# Side-chain replacements in a nanobody against an archaeal TATA-box-binding protein

The target is the TATA-box-binding protein of a Hadesarchaea archaeon, possibly a single domain of it. The site spans a face of β-strands, including target Val34, Leu45, Phe47 and Lys51, and the loop from Gly22 to Pro31 in the chain below.

Target sequence: MVVSVTYEGTKFNLEKLATIDGTRYDSENFPGVVYKSELPRAAFLIFSSGKMNCVGVKSIEDAKLAIKRLTRKLRPAW

Starting nanobody: QVQLVESGGGLVQAGGSLKVSCAASGRTSGIYFMAWFRQAPGKEREFVSGIDRDGDTHYADSVKGRFTISRDNTKNTVSLQMDSLKPEDTAVYYCAAYEFPSGGLTLSTIPSYWGQGTQVTVSS

In silico complex, binder last:
């Protein structure tokens, strides 16, 4: 299951997001930051446009929880 | 497991247009992002454009406004329409695909599959 969210009027600084523990970013090879959530299990693609793709979740409820937890984790570098 | 085949390269005059296409075959259900890279002689390979499963597009600054990536959902084909071509666009263009691992959720920032490339030459 894929759930996408876009934060209107927000652009992510991907270099800054890449300082957050658990992120991976290689701008020469992929235009987004990747992040793996363990609880709930999900993977994220995070783009400078403010779009996040939450992939590998089993339900919309798990997606909402995973997005909420990731948003809290990323807020220091938002 | 996934094969990528580029086509559509050629010689074109500056200011002209060209479309390159990439056909994906094999076990493509795990592909979450497809991209075009290019490599000019003596230079490192660079990201040009990409498209995710939702059809959202990404472009390197050097090609924004001139290149358009698109996806044909029925044919597993990704195309790059290149307009207003310049001599500095001369390169071998490579199709790349990023695979979502079936056994885990660790996404790669490096492409899993590459095509053999198609030459684009833009003359003055």
């Amino acid at each position: 299951m894929v759930v996408s969210v876009t934060y209107e009027g927000t652009k992510f600084n991907l270099e800054k997001l890449a300082t957050i523990d658990g992120t991976r970013y290689d701008s020469e090879n992929f235009p987004g930051v990747v992040y793996k959530s363990e609880l709930p299990r999900a993977a994220f693609l995070i783009f400078s446009s403010g779009k996040m793709n939450c992939v590998g979740v089993k339900s919309i409820e798990d997606a909402k929880l995973a997005i909420k937890r990731l948003t809290r984790k990323l807020r220091p570098a938002w | 497991q996934v094969q990528l085949v580029e086509s559509g390269g050629g010689l074109v005059q500056a200011g002209g247009s060209l479309k390159v296409s990439c056909a994906a075959s094999g076990r493509t259900s795990g592909i979450y992002f497809m991209a075009w890279f290019r490599q000019a002689p003596g230079k490192e390979r660079e990201f040009v454009s990409g498209i995710d499963r939702d059809g959202d597009t990404h472009y390197a600054d050097s090609v924004k406004g001139r290149f358009t990536i698109s996806r044909d959902n029925t044919k597993n084909t990704v195309s790059l329409q290149m307009d207003s071509l310049k001599p500095e666009d001369t390169a071998v263009y490579y199709c790349a695909a990023y695979e979502f691992p079936s056994g885990g959720l660790t996404l790669s920032t490096i492409p899993s599959y590459w095509g053999q490339g198609t030459q684009v030459t833009v003359s003055s």

All structures and binding effects described here are computed, and none has been measured. Numbering is sequential along each chain and follows no antibody scheme. Replacements are always in the binder, and each variant is compared with the parent, the best design up to that point.

## CDR3 and CDR1 at the target loop

Tyr98→Asn/Leu105→Tyr alters the binder's CDR3. Tyr98 hydrogen-bonds to the backbone of target Asn29 and rests on Phe30, while Leu105 lies against target Arg41 and Ala42. Predicted binding is much weaker, and the parent stays. The variant cannot be placed reliably on the target. Asparagine may be too short to do the tyrosine's work, although the added bulk at 105 could also contribute.

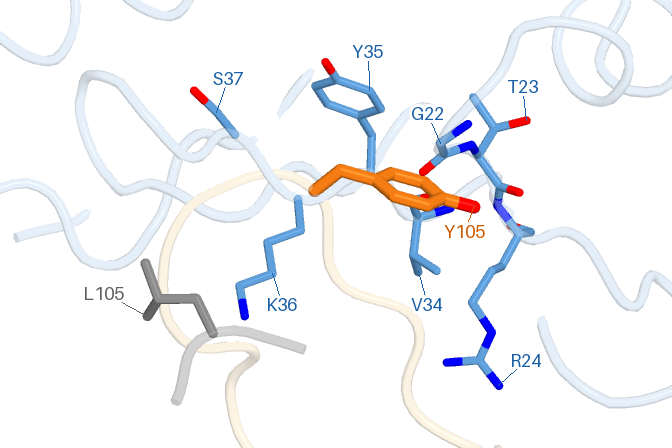
Leu105→Tyr overlaid on the parent's pose near target Arg24, Val34 and Lys36, with the old side chain gray, the new one orange and target residues blue. The close-ups each come from a single predicted structure, whose polar contacts are dashed; a bond that most other predictions lack is treated as absent in the text.

Phe33→Gln/Tyr98→Gln exchanges two aromatic rings for amides. Phe33, in CDR1, sits against target Phe30, Pro31 and Phe47, and Tyr98 shares Phe30 with it. The pair is expected to reduce affinity sharply and is dropped. No dependable binding geometry emerges, plausibly because flexible polar chains cover this hydrophobic patch poorly.

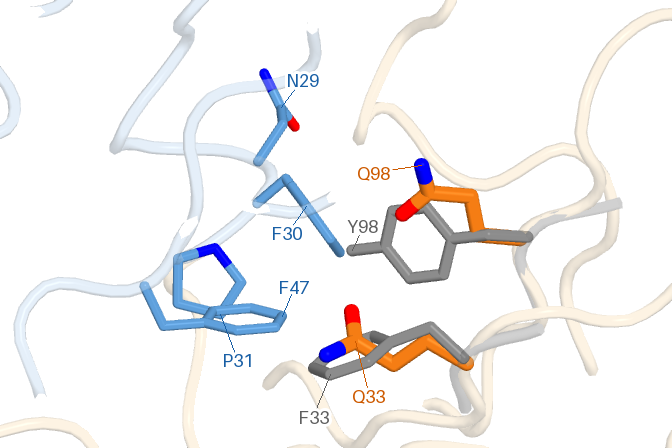
Phe33→Gln/Tyr98→Gln overlaid on the parent's pose, with target Asn29, Phe30, Pro31 and Phe47.

Tyr98→Asp/Leu107→Asp changes the same tyrosine along with a CDR3 leucine, which touches target Val34, Ala43 and Leu45 and makes a backbone hydrogen bond to Arg24. The modelled interaction gets far weaker, so neither replacement is kept. The pose is again uncertain. Either carboxylate would probably have to shed water against a nonpolar surface without adequate compensation.

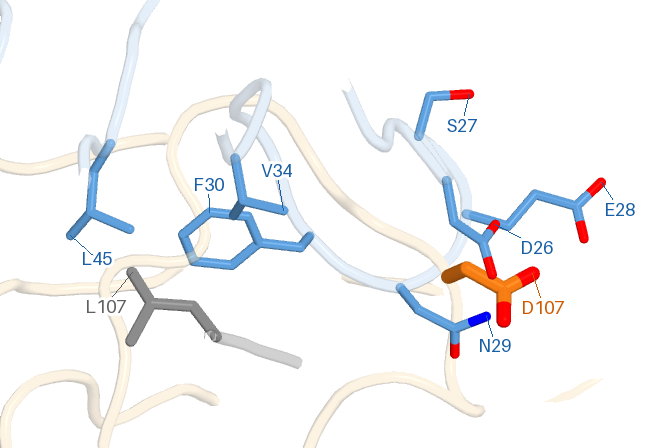
Leu107→Asp overlaid on the parent's pose, with target Asp26, Phe30, Val34 and Leu45.

## CDR2 and the neighbouring aromatic patch

Asp52→Glu lengthens a CDR2 side chain that forms a salt bridge with target Lys51. This is expected to enhance affinity, and the variant becomes the parent. Glu52 retains the bridge, meets target Phe47 and hydrogen-bonds to Asn53. These added contacts probably explain the gain in this setting, though they need not be unique to glutamate.

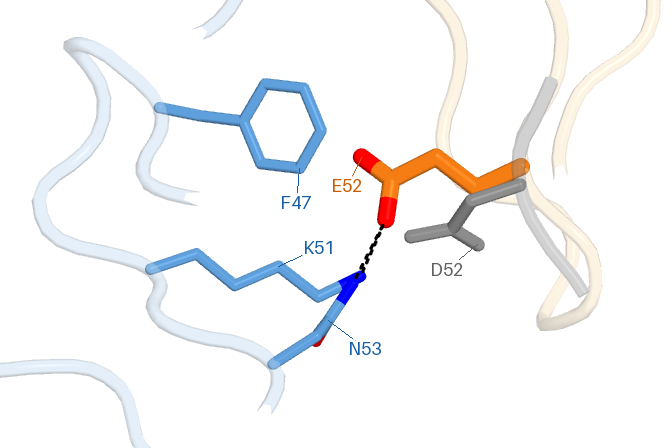
Asp52→Glu with target Phe47, Lys51 and Asn53.

In Phe33→Tyr/Ser108→Gln, a hydroxyl is added to the ring lying on target Phe30 and Pro31, and a CDR3 serine with no persistent contact is enlarged. Predicted binding is essentially unchanged, and the parent is retained. Tyr33 covers the same residues and Gln108 finds no stable partner, suggesting that the patch accepts either ring.

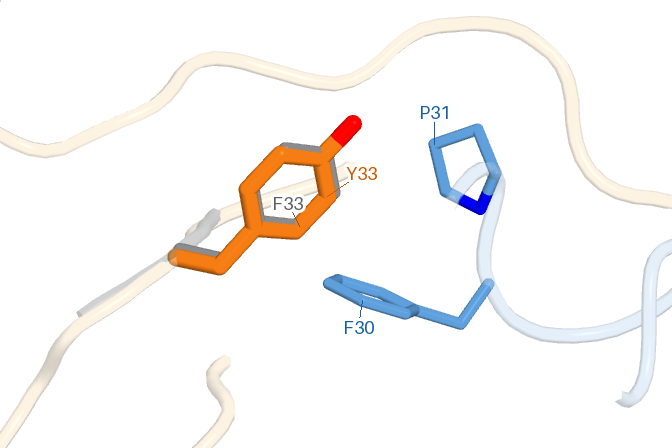
Phe33→Tyr with target Phe30 and Pro31.

## CDR3 across the strands and loop

Thr106→Ser/Ile110→Lys affects a threonine hydrogen-bonded to target Lys36 and an isoleucine resting on target Asn29. The modelled interaction gets stronger, and both replacements are carried forward. Ser106 has no lasting contact, while Lys110 stays on Asn29. Elsewhere, binder Tyr32 shifts from target Phe30 and Leu45 to Val2 and Val55, binder Phe100 gains Val34, and binder Leu107 leaves Leu45. This repacking may underlie the gain, which cannot be assigned to either replacement alone.

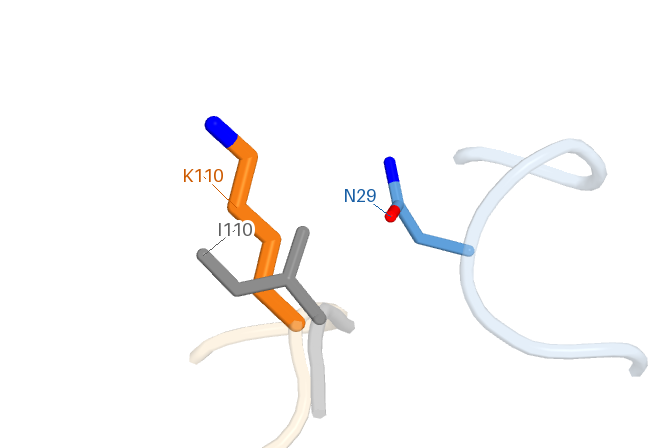
Ile110→Lys with target Asn29.

Tyr98→Arg/Ser108→His replaces the tyrosine on target Asn29 and Phe30 and a serine that now grazes target Arg24 and Val34. Predicted binding is far weaker, and the variant is discarded. Arg98 still lies on Phe30 but lacks the hydrogen bond to the Asn29 backbone, and His108 holds no regular contact. Binder Tyr32 and Phe100 also lose their recent gains. Length alone seems unable to substitute for tyrosine's ring and hydroxyl.

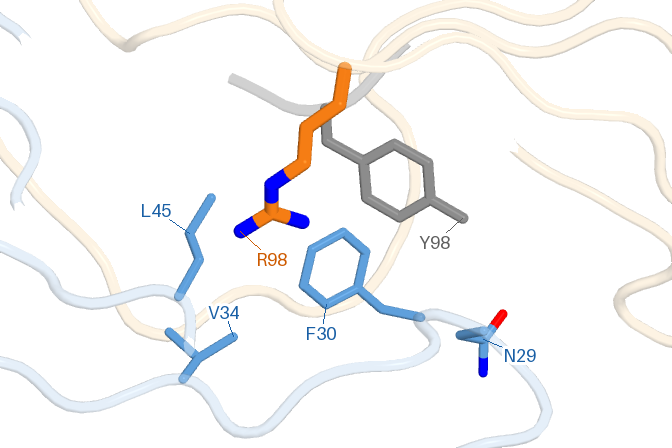
Tyr98→Arg with target Asn29, Phe30, Val34 and Leu45.

Phe100→Ile/Thr109→Asp involves a ring that touches target Phe30, Val34 and Leu45, and a threonine set against target Arg24 and Val34. It is expected to reduce affinity greatly and is not adopted. Ile100 reaches only Val55, Asp109 merely skims the surface, and binder Leu107 loses its backbone hydrogen bond to Arg24. A carboxylate near target Asp26 and the nonpolar Val34 may unsettle this stretch, though the lost ring could also matter.

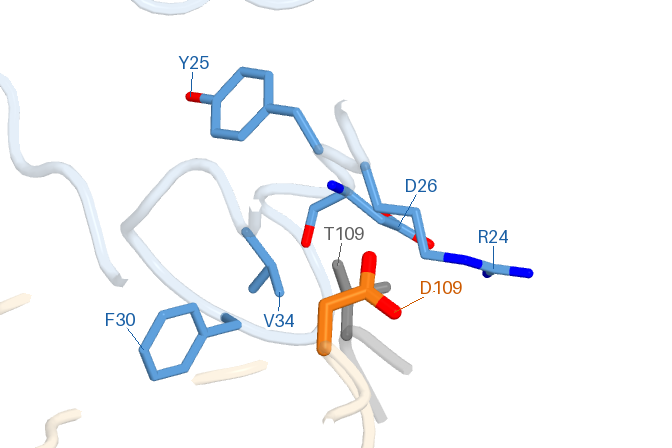
Thr109→Asp with target Arg24, Tyr25, Asp26, Phe30 and Val34.

## CDR1 and its neighbours on the hydrophobic face

Phe33→Tyr/Phe100→Val modifies both rings, the first on target Phe30, Pro31 and Phe47 and the second on Phe30, Val34 and Leu45. The modelled interaction holds roughly level, leaving the parent in place. Tyr33 keeps Phe30 and Pro31, whereas Val100 makes no sustained contact. Binder Tyr32 moves onto target Leu45 and may partly compensate. The ring at 100 thus appears dispensable here, which points toward Asp109 as the larger problem in the preceding variant.

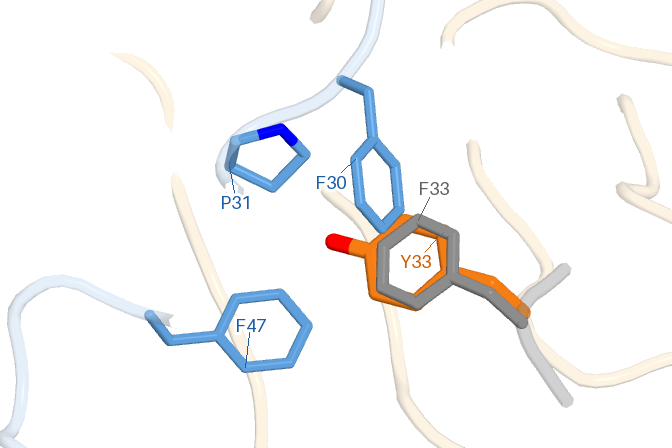
Phe33→Tyr with target Phe30, Pro31 and Phe47.

Phe33→Val, on its own, shrinks the side chain spanning target Phe30, Pro31 and Phe47. Predicted binding is much weaker, so the parent stands. Val33 reaches only Phe30, and the binder also loses Phe100's contact with Val34 and Leu107's hydrogen bond to Arg24. Hydrophobicity is apparently insufficient at 33, where a broad ring may also help seat CDR3.

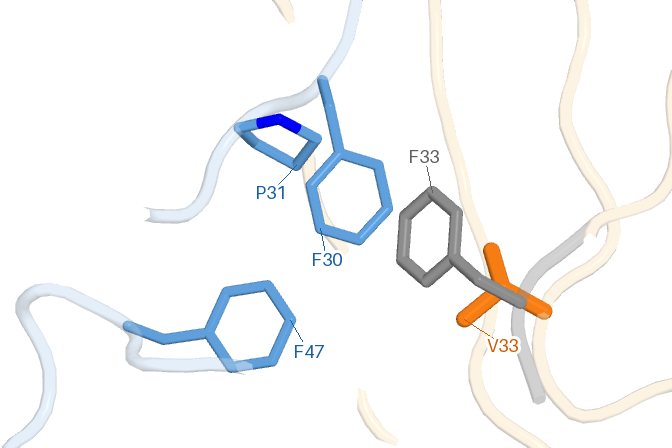
Phe33→Val with target Phe30, Pro31 and Phe47.

Phe33→Tyr/Glu52→Asp adds the hydroxyl at this patch and shortens the glutamate that engages target Phe47, Lys51 and Asn53. Predicted binding is stronger, and this becomes the parent. Tyr33 covers Phe30, Pro31 and Phe47, and Asp52 keeps the salt bridge and now makes the Asn53 hydrogen bond too. Binder Asp54 gains a hydrogen bond to target Ser4 and packing against Lys51. Since Tyr33 accompanied no gain earlier and Glu52 had been favoured, the benefit probably depends on the combination or its surroundings.

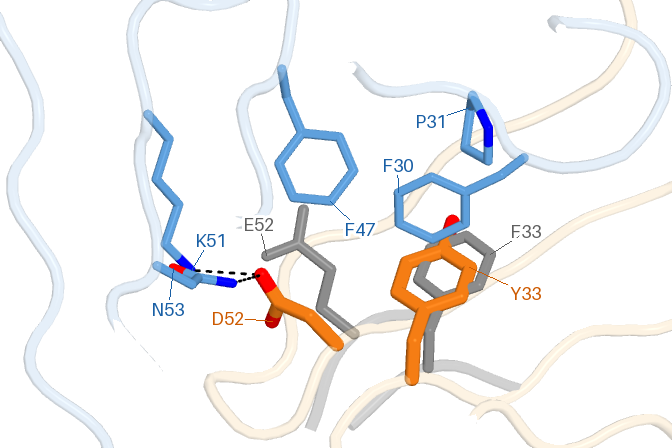
Phe33→Tyr/Glu52→Asp with target Phe30, Pro31, Phe47, Lys51 and Asn53.

Tyr32→Val/Tyr98→Asn removes a CDR1 ring from target Val2 and Val55 and the CDR3 ring from target Asn29 and Phe30. The modelled interaction gets weaker, and the variant is set aside. Val32 still finds nonpolar partners in Leu45 and Val55, but Asn98 only brushes Phe30 and misses the backbone hydrogen bond. Position 98 is the likelier cause, although it is not isolated.

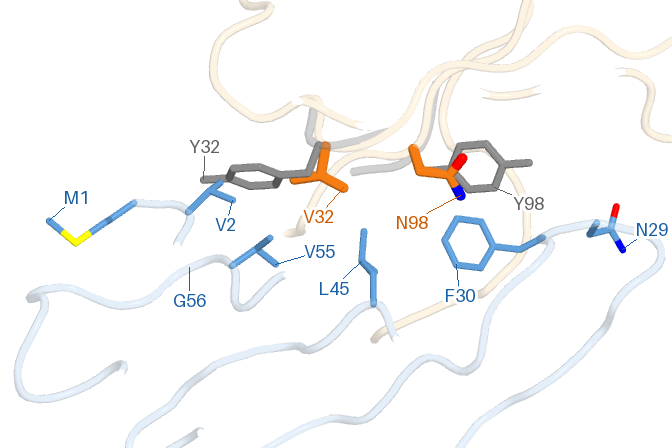
Tyr32→Val/Tyr98→Asn with target Val2, Asn29, Phe30, Leu45 and Val55.

## The margins of CDR2 and CDR3

Arg53→Thr/Leu105→Ser shortens a CDR2 arginine that hardly meets target Val2, and a leucine that lies on target Lys36 and Arg41 with a backbone hydrogen bond to Lys36. The pair is expected to enhance affinity and passes into the parent. Thr53 remains marginal at Val2, and Ser105 only grazes Lys36, so the contacts do not explain the gain. One possibility is that removing a positive charge suits a site bearing several basic residues.

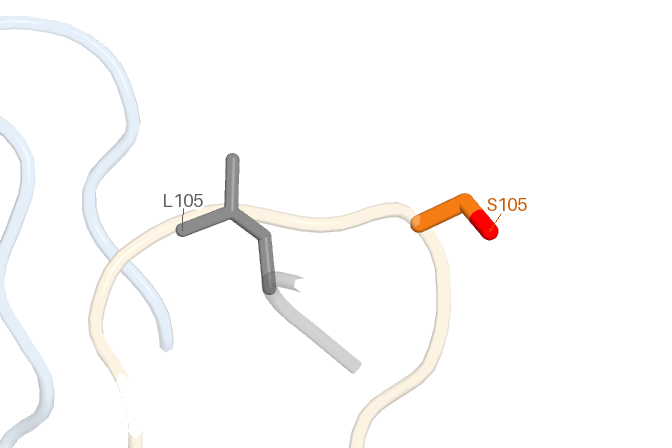
Leu105→Ser with the earlier binder overlaid on the new pose, where no target residue is near enough to be drawn.

Asp52→Glu/Ser102→Glu extends the aspartate bonded to target Lys51 and Asn53 and replaces a CDR3 serine hydrogen-bonded to the backbone of target Gly56. Predicted binding is weaker, and both original residues stay. Glu52 keeps its polar partners and adds packing on Phe47 and Lys51, but binder Asp54 loses its Ser4 bond and Lys51 packing. Glu102 makes only glancing contact with target Gly56 and Lys58. Either lost hydrogen bond could account for the decline.

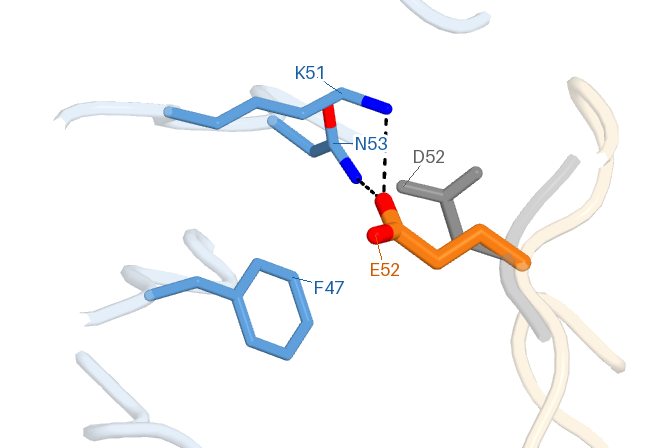
Asp52→Glu with target Phe47, Lys51 and Asn53.

Tyr32→Trp/Thr53→Val enlarges the ring on target Val2 and Val55 and makes the threonine at the fringe of Val2 nonpolar. Expected affinity is about the same, and the parent is kept. Trp32 additionally reaches target Met1, and Val53 settles against Val2. Binder Leu107 and Thr109, however, lose packing on Arg24 and Val34 respectively, which may cancel these gains.

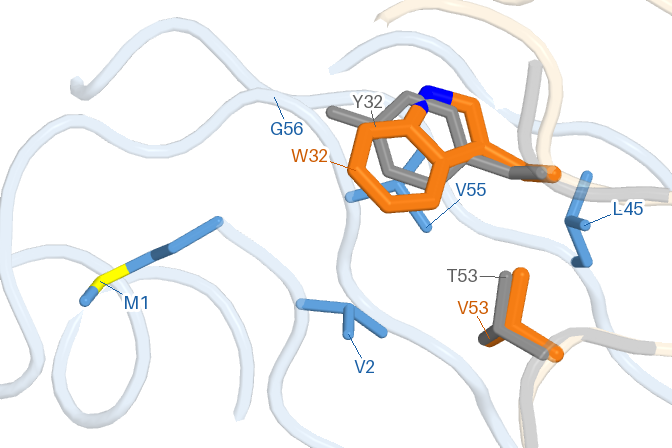
Tyr32→Trp/Thr53→Val with target Met1, Val2, Leu45, Val55 and Gly56.

## Around target Pro31 and Phe47

His58→Phe/Thr109→Leu puts nonpolar residues in place of the CDR2 histidine on target Pro31 and Phe47 and the threonine on target Arg24 and Val34. The modelled interaction gets much weaker, and neither is retained. With no trustworthy pose, the cause is uncertain, but both positions may lack room for a larger side chain.

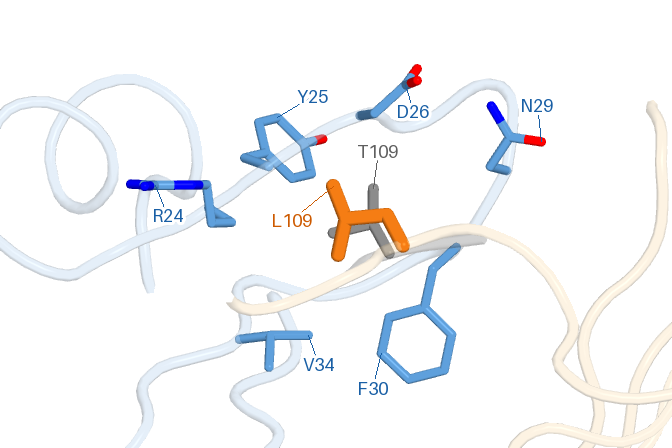
Thr109→Leu with target Arg24, Asp26, Phe30 and Val34.

Tyr33→Val/Gly104→Glu takes the ring off target Phe30, Pro31 and Phe47 and adds a side chain to a CDR3 glycine lightly touching target Lys36 and Arg41. This is expected to reduce affinity severely, and the parent is unchanged. The complex cannot be modelled with confidence. Val33 alone was already costly and could explain the result, leaving the effect of Glu104 unknown.

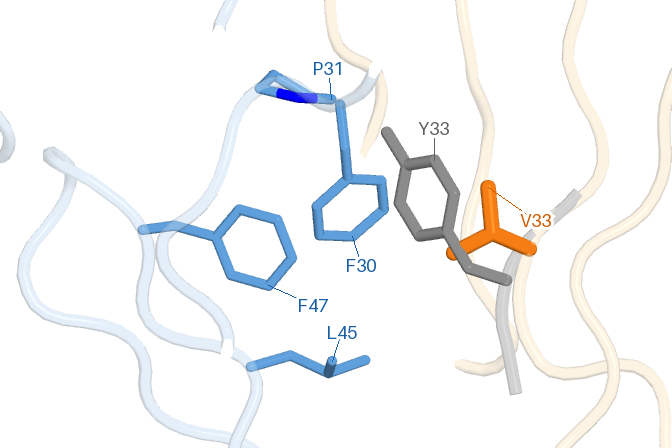
Tyr33→Val with target Phe30, Pro31, Leu45 and Phe47.

His58→Tyr changes only the ring resting on target Pro31 and Phe47. Predicted binding is far weaker, so histidine stays. No reliable pose is obtained. Together with the Phe58 variant, this suggests that a six-membered ring fits poorly here or that histidine's nitrogens matter, although no hydrogen bond from them is seen.

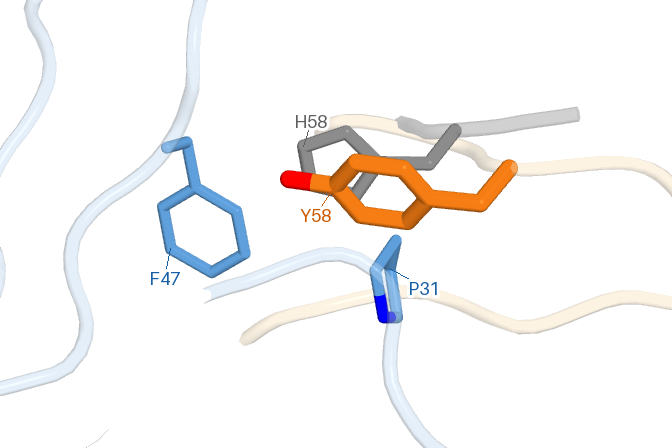
His58→Tyr with target Pro31 and Phe47.

## The interface as a whole

The best design carries Phe33→Tyr/Arg53→Thr/Leu105→Ser/Thr106→Ser/Ile110→Lys, with position 52 back at aspartate. Its predicted binding is much stronger than that of the starting nanobody, and its interface is modelled with confidence.

Final nanobody: QVQLVESGGGLVQAGGSLKVSCAASGRTSGIYYMAWFRQAPGKEREFVSGIDTDGDTHYADSVKGRFTISRDNTKNTVSLQMDSLKPEDTAVYYCAAYEFPSGGSSLSTKPSYWGQGTQVTVSS

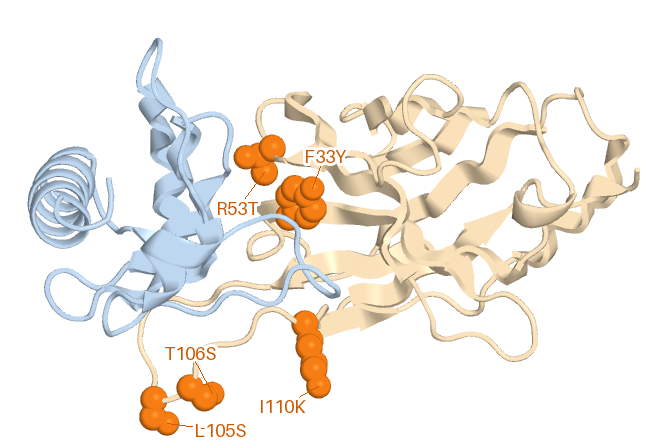
The final complex, with the target pale blue, the binder pale orange and side chains that differ from the start as orange spheres.

The predictions favour rings of particular sizes around target Phe30, Pro31 and Phe47: tyrosine or phenylalanine at binder position 33, histidine at 58, and tyrosine at 98, which also bonds to the Asn29 backbone. Every variant lacking Tyr98 has weaker predicted binding, though each carries a second replacement.

Target Lys51 is met by the binder's acidic Asp52, Asp54 and Asp56, with the preferred length at 52 depending on context. In CDR3, the favoured arrangement keeps nonpolar Leu107 and compact Thr109 against target Arg24 and Val34, and Ser102 at the Gly56 backbone. Binder positions 32 and 100 supply hydrophobic cover but appear more tolerant. Small polar residues at 53, 105 and 106 and lysine at 110 are favoured only as the pairs in which they were introduced.

The predictions argue against valine at 33 and tyrosine at 58 and, less directly, against replacing Tyr98, putting carboxylates at 102, 107 or 109, or adding bulk at 109.